Target, response regulatory domain-containing protein: MYKQIYLVDDENLVNTINTIHFRQLGLEDKVRSFTNPELALDDLRFREDTSQRTLILLDVNMPEMTGFEFLEFMELEEFGTNNEVLLVTSSDSQEDMETARQFAQYVKGFITKPLRIDHLEAYLQQASIPSRLVG
Starting binder, a 94-residue minibinder: GPLKKLYSSLMEAAEDEEQKSMIRRMAREFIKDRRALEYMAEILDENGNVLPEVKNPEAEPYRKIIQELVEGVKSGELNEEALEELKRKFRRAR

In silico complex, binder last:
Amino acid sequence: MYKQIYLVDDENLVNTINTIHFRQLGLEDKVRSFTNPELALDDLRFREDTSQRTLILLDVNMPEMTGFEFLEFMELEEFGTNNEVLLVTSSDSQEDMETARQFAQYVKGFITKPLRIDHLEAYLQQASIPSRLVG
Amino acid sequence: GPLKKLYSSLMEAAEDEEQKSMIRRMAREFIKDRRALEYMAEILDENGNVLPEVKNPEAEPYRKIIQELVEGVKSGELNEEALEELKRKFRRAR
């Protein structure tokens, strides 16, 4: 199961709501939240144990660094595939979904905002099943 | 891809974390510019070295900027002022 959870969204209210979701699921102690995606990348890059299975809830539309740019840095720096991304966005455009597929080594889900606790719980149940592939 | 080869080469050449941070900041400029990403295949050889010239004259400003970045990292002379100058040249090339 996930050992670390990163919430990356420039809107602090969204991070707060999602922290409450994880609290209700008994996972709050694993949560770190960031409104600045650069600081999130730094933390992922320099943390003490980079091999732990990690969930990253990643907003797409952030100022200065978009979620897709965040994914580009993960790829450039060869982050381990133990870092699994759930993209959470206000848009479900076909262009965004196609872009997300380019990062399939990291991106394991694509969810339109608002993230509901039942959708999060369903994702976490599926993520506990090895090698879940759709397609 | 070309950006990945360039990035890996620069990160290997970097002297310290300050230079690595500058390389990341310049890479962000490349990632944000689709034309720069498309031209990199024309600007770089198979090993990520900057070619001496490009056939597409629209790519030449990007080639010069990437060449300056590479030289600055390899010489150890890349600093904050030089990085901001490269970023300014990059924005003008768009």

Response regulator domains typically receive a phosphoryl group on an aspartate as part of bacterial signalling. The site considered here was a strongly acidic surface with a few nonpolar residues set into it. Target helices supplied Arg45, Phe46, Glu69, Glu72, Phe73, Glu75, Leu76 and Glu77; target loops supplied Glu64, Met65 and Glu78. The starting binder met this surface with its first two helices. Leu3, Lys4 and Tyr7 on helix 1 lay near target Leu76, Glu77 and Glu78, while Arg24, Ala27, Arg28, Ile31 and Lys32 on helix 2 covered the rest. Every structure and every effect on binding described below was computed, from a structure prediction model's scoring of the interface; none was measured.

In each round, one or two substitutions were made in the template, meaning the best-scoring design up to that point.

## Round 1: K32H

The substitution K32H, on binder helix 2, was predicted to destabilize the complex by a large margin, and the template was kept. In the template, the Lys32 side chain hydrogen-bonded to the backbone of target Glu64 and lay against Glu69. The model gave no reliable placement for His32. Histidine is shorter and mostly uncharged, so the loss of a full positive charge beside two glutamates probably contributed.

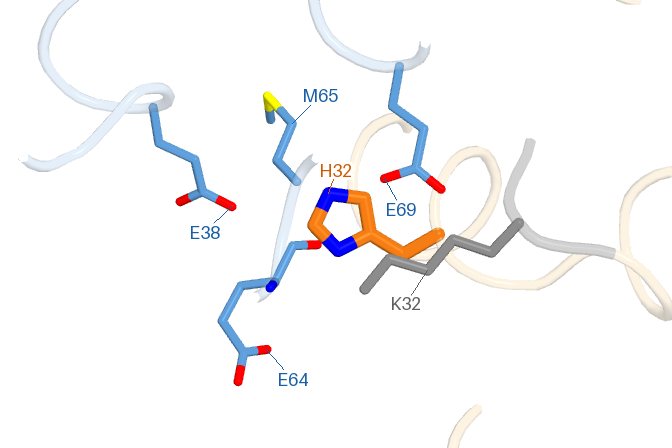
K32H in close-up, with the old side chain in gray, the new one in orange and target residues Glu38, Glu64, Met65 and Glu69 in blue. Dashes in these pictures mark polar contacts in a single prediction; the discussion ignores those that don't recur across predictions.

## Round 2: K32N

K32N scored far below the template, which therefore stayed in place. The contacts at stake were again the hydrogen bond to the Glu64 backbone and the packing against Glu69. Asparagine is polar but short and neutral, and its pose could not be trusted. As with histidine, the missing positive charge is a likely reason.

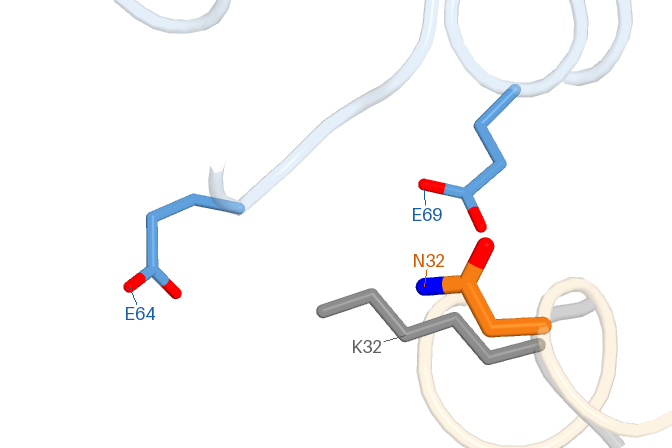
K32N laid onto the earlier design's pose, with target residues Glu64 and Glu69.

## Round 3: I43F

I43F, on binder helix 3, came out behind in the prediction, by a plain rather than a large margin, and was not carried forward. Ile43 had no steady contact with the target, and neither did Phe43. The interface contacts therefore do not explain the result.

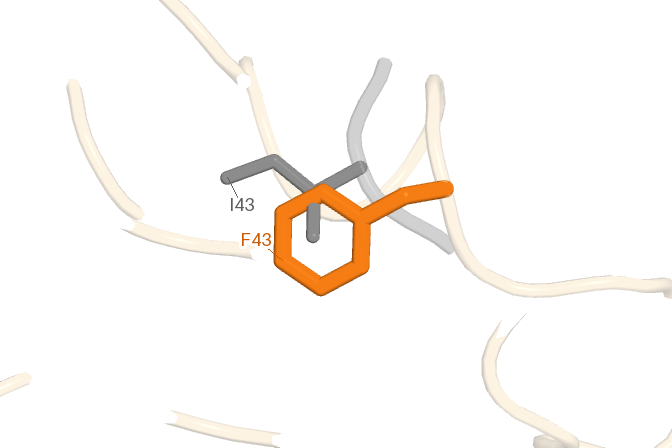
I43F in close-up, with no target residue near enough to be drawn.

## Round 4: K32Y

With K32Y, the modelled interaction became much weaker, and the template was unchanged. Tyrosine could in principle offer both a hydroxyl group and a broad ring in place of the contacts of Lys32 with Glu64 and Glu69. No dependable pose emerged, however. The ring brings no positive charge to this acidic patch, which may again be what counted.

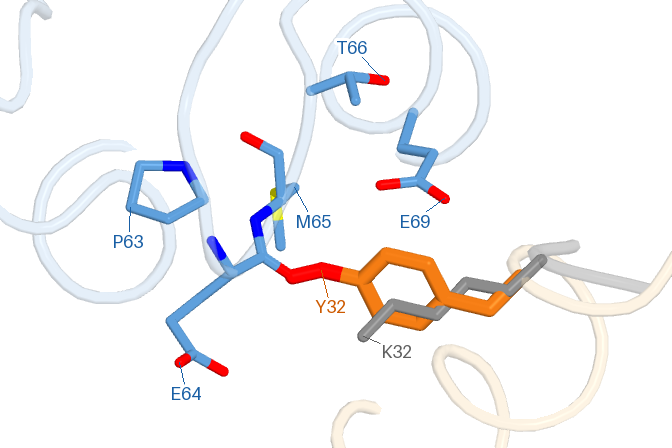
K32Y in close-up, with target residues Pro63, Glu64, Met65, Thr66 and Glu69.

## Round 5: R24D

R24D was expected to hurt binding badly, so the template remained as it was. Arg24, on binder helix 2, formed a salt bridge with target Glu77 and packed on target Arg45, despite the like charge there. Aspartate reverses the charge. It might have suited Arg45, but it would be repelled by Glu77, a plausible cause of the drop. The model did not settle on a pose for it.

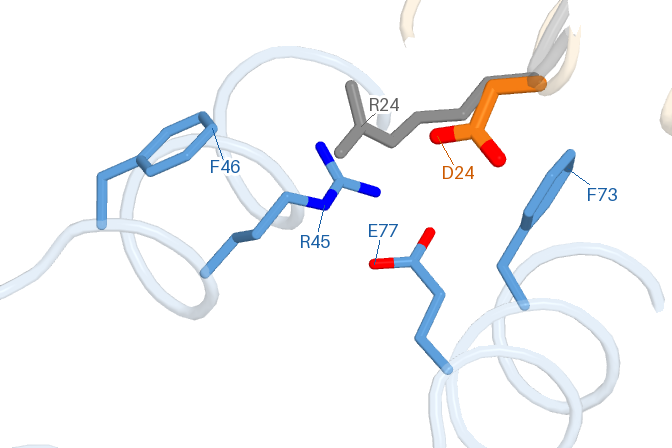
R24D laid onto the earlier design's pose, with target residues Arg45, Phe46, Phe73 and Glu77.

## Round 6: I31Y

I31Y was predicted to destabilize the complex strongly and was dropped. Ile31 sat near the middle of the helix 2 contact, packed against target Glu69, Glu72 and Phe73. Tyrosine is larger and carries a polar hydroxyl group. Its bulk may have been poorly accommodated, though without a credible pose this remains a guess.

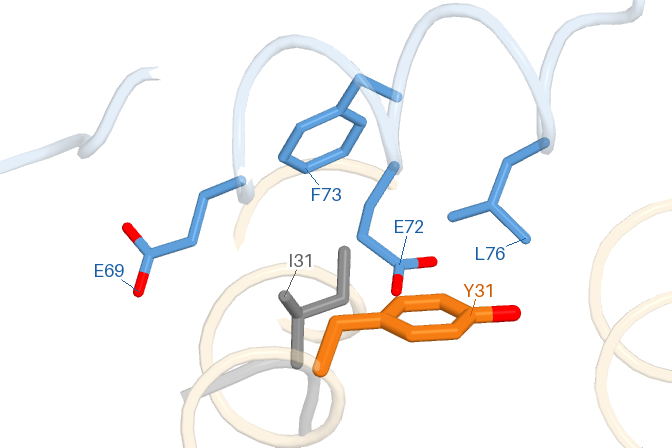
I31Y laid onto the earlier design's pose, with target residues Glu69, Glu72, Phe73 and Leu76.

## Round 7: L3M and R24K

L3M and R24K, made together, scored far below the template, which was retained. Leu3 had packed on target Leu76, and Arg24 had packed on Arg45 and paired with Glu77. Both replacements were conservative, one nonpolar for nonpolar and the other positive for positive, yet neither new side chain was placed with confidence. The round cannot show which substitution did the harm, and the contacts do not explain it.

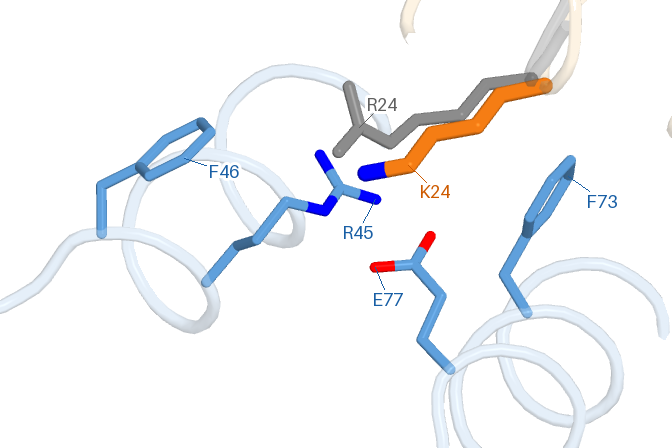
R24K laid onto the earlier design's pose, with target residues Arg45, Phe46, Phe73 and Glu77.

## Round 8: R24W

R24W came out far behind in the prediction, leaving the template in place. Tryptophan offered a large aromatic surface where Arg24 had made its salt bridge with target Glu77 and its contact with Arg45. The modelled position of Trp24 was not trustworthy. Losing the charge that answered Glu77 probably mattered.

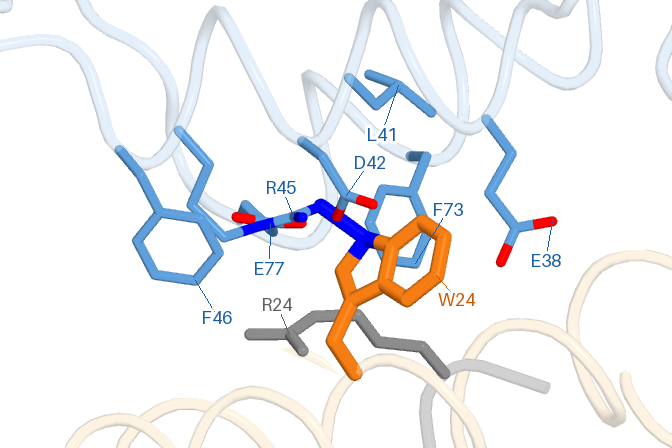
R24W in close-up, with target residues Glu38, Leu41, Asp42, Arg45, Phe46, Phe73 and Glu77.

## Round 9: R28D and K32E

The pair R28D and K32E was expected to hurt binding severely, and neither substitution was kept. Arg28 had formed a salt bridge with target Glu38 and packed on Met65 and Phe73; Lys32 had held the Glu64 backbone and lain against Glu69. Two positive side chains became negative on an already acidic surface, so repulsion is a reasonable inference. The separate effects cannot be divided, and neither residue received a firm pose.

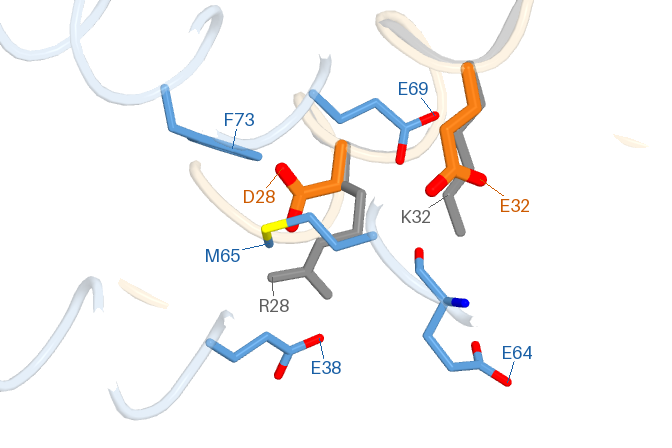
R28D and K32E laid onto the earlier design's pose, with target residues Glu38, Glu64, Met65, Glu69 and Phe73.

## Round 10: K4R

K4R made the modelled interaction much weaker, and the template stood. Lys4, on binder helix 1, packed on target Glu78 and formed a salt bridge with it. Arginine keeps the positive charge, so charge alone cannot account for the fall. Arg4 had no reliable pose, and the contacts leave the result unexplained.

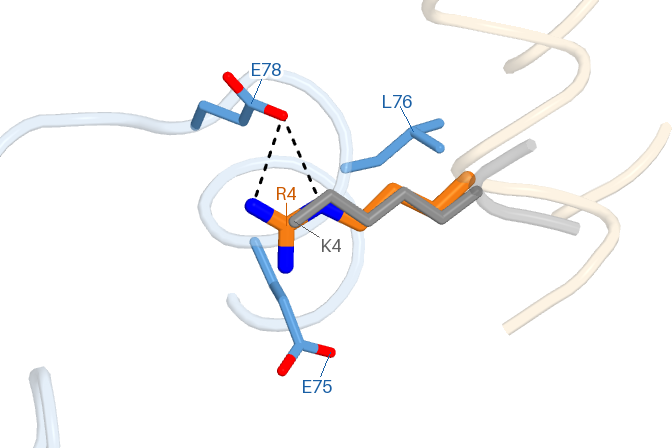
K4R in close-up, with target residues Glu75, Leu76 and Glu78.

## Round 11: R28H

R28H was predicted to stabilize the complex by a large margin, and it became part of the template. Arg28 had paired with target Glu38 while packing on Met65 and Phe73. His28 gave up the Glu38 contact, kept both nonpolar neighbours and gained a hydrogen bond to Glu69. Nearby, Lys32 lost its packing against Glu69. A smaller aromatic ring that still carries polar groups seems to suit this mixed spot, where nonpolar and acidic residues lie side by side.

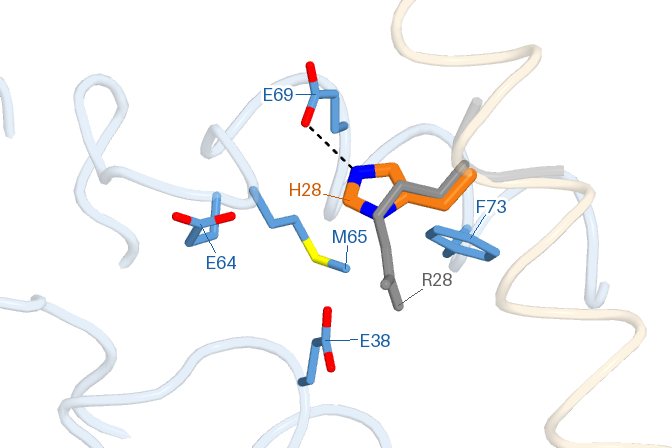
R28H in close-up, with target residues Glu38, Glu64, Met65, Glu69 and Phe73.

## Round 12: Y7L and E17D

Y7L and E17D together scored far below the new template, which was kept. Tyr7 had packed on target Leu76 and Glu77 and hydrogen-bonded to Glu77, whereas Glu17 had made only slight contact with Phe46. Leucine has no polar group with which to replace that hydrogen bond, a likely part of the loss. Still, the two substitutions were not tested apart, and neither new residue was confidently placed.

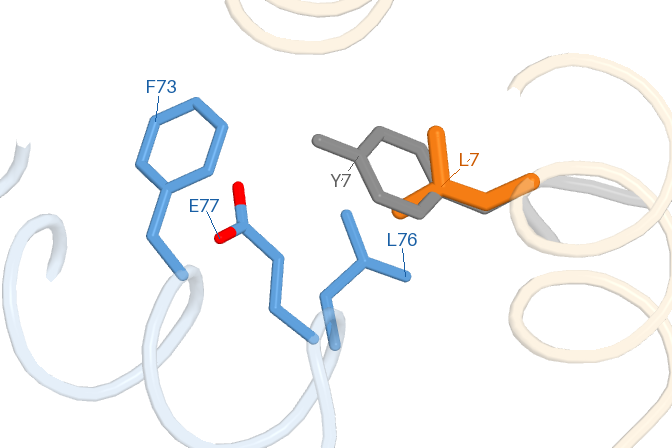
Y7L laid onto the earlier design's pose, with target residues Phe73, Leu76 and Glu77.

## Round 13: K4P

K4P came out ahead in the prediction by a plain margin and was carried forward. In the template of this round, Lys4 only grazed target Glu75 and Leu76; its earlier salt bridge with Glu78 was no longer present. Pro4 packed on Leu76 and Glu78 instead. A compact, nonpolar side chain probably made better use of the nonpolar surface of Leu76.

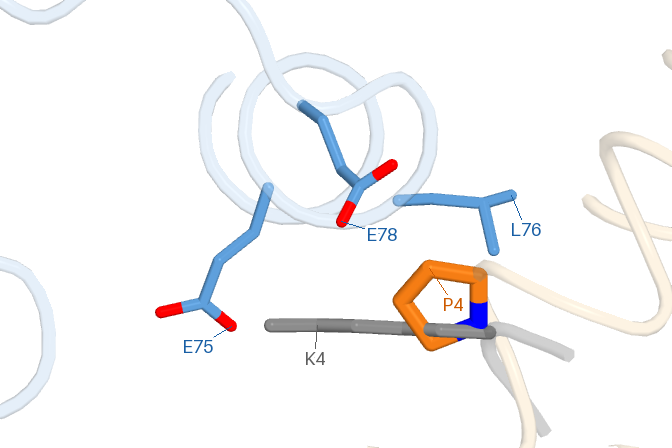
K4P in close-up, with target residues Glu75, Leu76 and Glu78.

## Round 14: P4I and H28T

P4I and H28T, introduced together, were predicted to destabilize the complex greatly, so the template kept Pro4 and His28. Those residues had packed on Leu76 and Glu78, and on Met65 and Phe73 with a hydrogen bond to Glu69, respectively. Threonine lacks an aromatic ring, which may have cost contact with Phe73. The share of each substitution is unknown, as neither side chain had a dependable position.

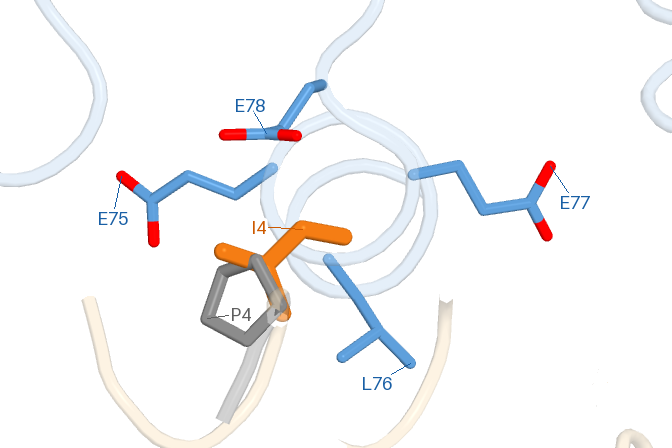
P4I laid onto the earlier design's pose, with target residues Glu75, Leu76, Glu77 and Glu78.

## Round 15: I31F

I31F was expected to hurt by a large margin, and Ile31 was retained. The isoleucine still packed against target Glu69, Glu72 and Phe73. Phenylalanine is nonpolar too, so polarity is not the obvious problem; the greater size of its ring may be. The model offered no convincing pose by which to check this.

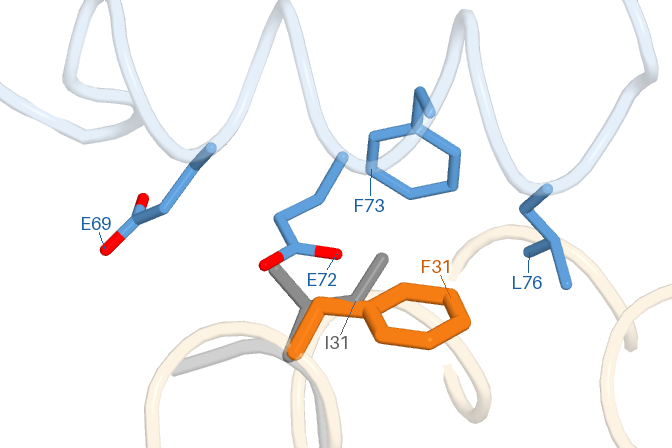
I31F laid onto the earlier design's pose, with target residues Glu69, Glu72, Phe73 and Leu76.

## Round 16: L3R and S8A

The pair L3R and S8A scored plainly above the template and was adopted. Leu3 had packed on target Leu76; Arg3 gave up that contact and formed a salt bridge with Glu72. Residue 8 had no steady contact with the target before or after. The new charge pairing is the visible gain at the interface, but since S8A was never tested alone, the credit cannot be assigned with certainty.

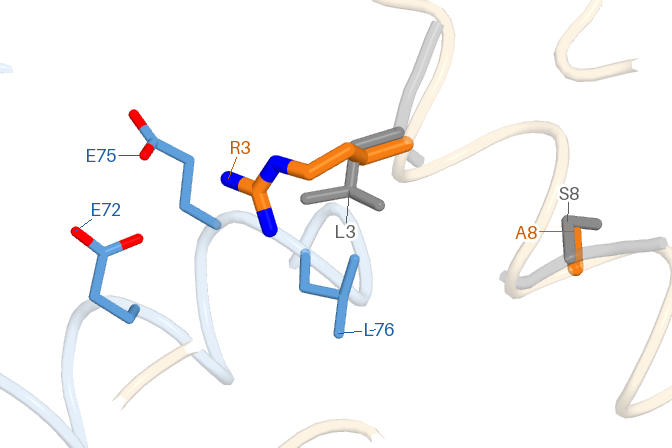
L3R and S8A in close-up, with target residues Glu72, Glu75 and Leu76.

## Round 17: P4Y and H28R

P4Y and H28R together made the modelled interaction much weaker, and the template was left alone. The first replaced the compact Pro4, packed on target Leu76 and Glu78, with a large aromatic residue. The second returned arginine to position 28, where His28 had touched Met65 and Phe73 and hydrogen-bonded to Glu69. Neither pose was reliable, and the contacts do not reveal which change weighed more.

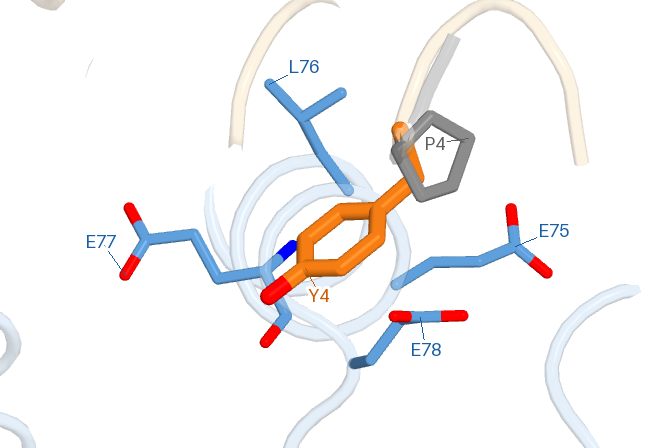
P4Y laid onto the earlier design's pose, with target residues Glu75, Leu76, Glu77 and Glu78.

## Round 18: P4F and I31L

P4F and I31L, combined, came out far behind in the prediction and were not kept. Pro4 had packed on target Leu76 and Glu78, and Ile31 on Glu69, Glu72 and Phe73. Leucine is as large and as nonpolar as isoleucine, so neither property explains a loss at position 31. The bulkier Phe4 may have been responsible, but no firm pose or separate test settles the matter.

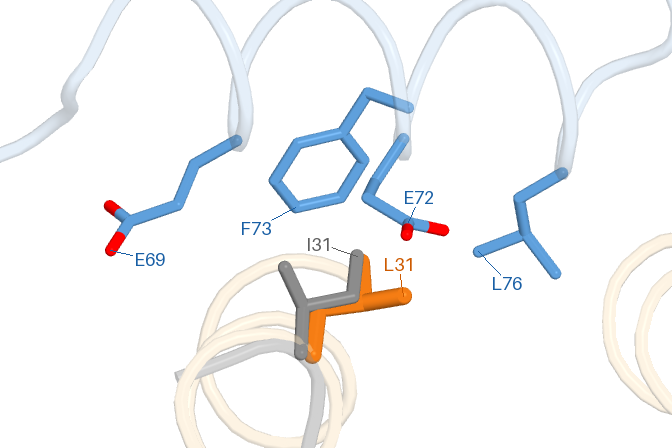
I31L laid onto the earlier design's pose, with target residues Glu69, Glu72, Phe73 and Leu76.

## The final design

The best design overall was the template left by Round 16, which carried L3R, K4P, S8A and R28H. It scored far above the starting binder, and its interface was modelled with confidence.

Final binder: GPRPKLYASLMEAAEDEEQKSMIRRMAHEFIKDRRALEYMAEILDENGNVLPEVKNPEAEPYRKIIQELVEGVKSGELNEEALEELKRKFRRAR

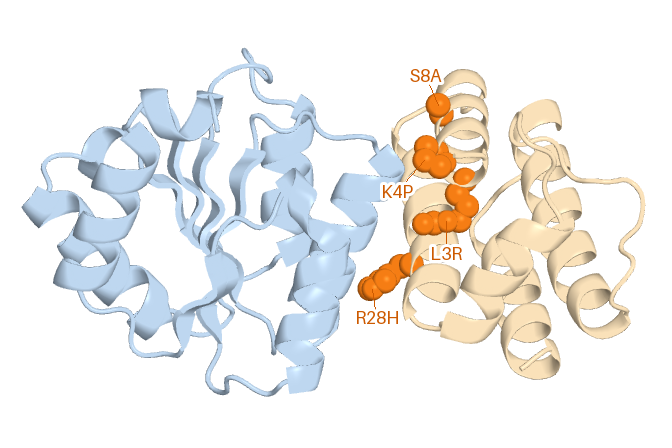
The whole final complex, with the target in pale blue, the binder in pale orange and the side chains that differ from the start as orange spheres.

## What the site favoured

The predictions favoured a binder that answers the acidic rim with well-placed polar or positive groups and fits compact side chains against Phe73, Leu76 and Met65. In the final model, the interface was carried by binder positions 3, 4 and 7 on helix 1 and 24, 28 and 31 on helix 2.

Position 28 gave the clearest lesson. Histidine, tested alone, brought a large predicted gain by touching Met65 and Phe73 while hydrogen-bonding to Glu69. Aspartate, threonine and a return to arginine all appeared in losing pairs, so their own effects remain uncertain. At position 4, proline beside Leu76 and Glu78 was favoured over lysine, and arginine scored poorly in the original template. Isoleucine, tyrosine and phenylalanine also fared badly there, but only alongside other substitutions.

Position 31 favoured isoleucine: the larger aromatic residues were predicted to be harmful on their own, while leucine was tried only in a pair. Position 24 favoured arginine over aspartate and tryptophan, with lysine unresolved because it was paired with L3M. Tyr7 appeared worth keeping for its contacts with Leu76 and Glu77, although its only replacement came with E17D. At position 3, arginine facing Glu72 looked promising, subject to the untested share of S8A.

Lys32 calls for more caution. Its neutral replacements scored far lower in the starting template, but it was no longer among the main contacts in the final model. Overall, the predictions advised against adding negative charge to this acidic surface, enlarging Ile31, or assuming that a similar side chain would be a safe exchange.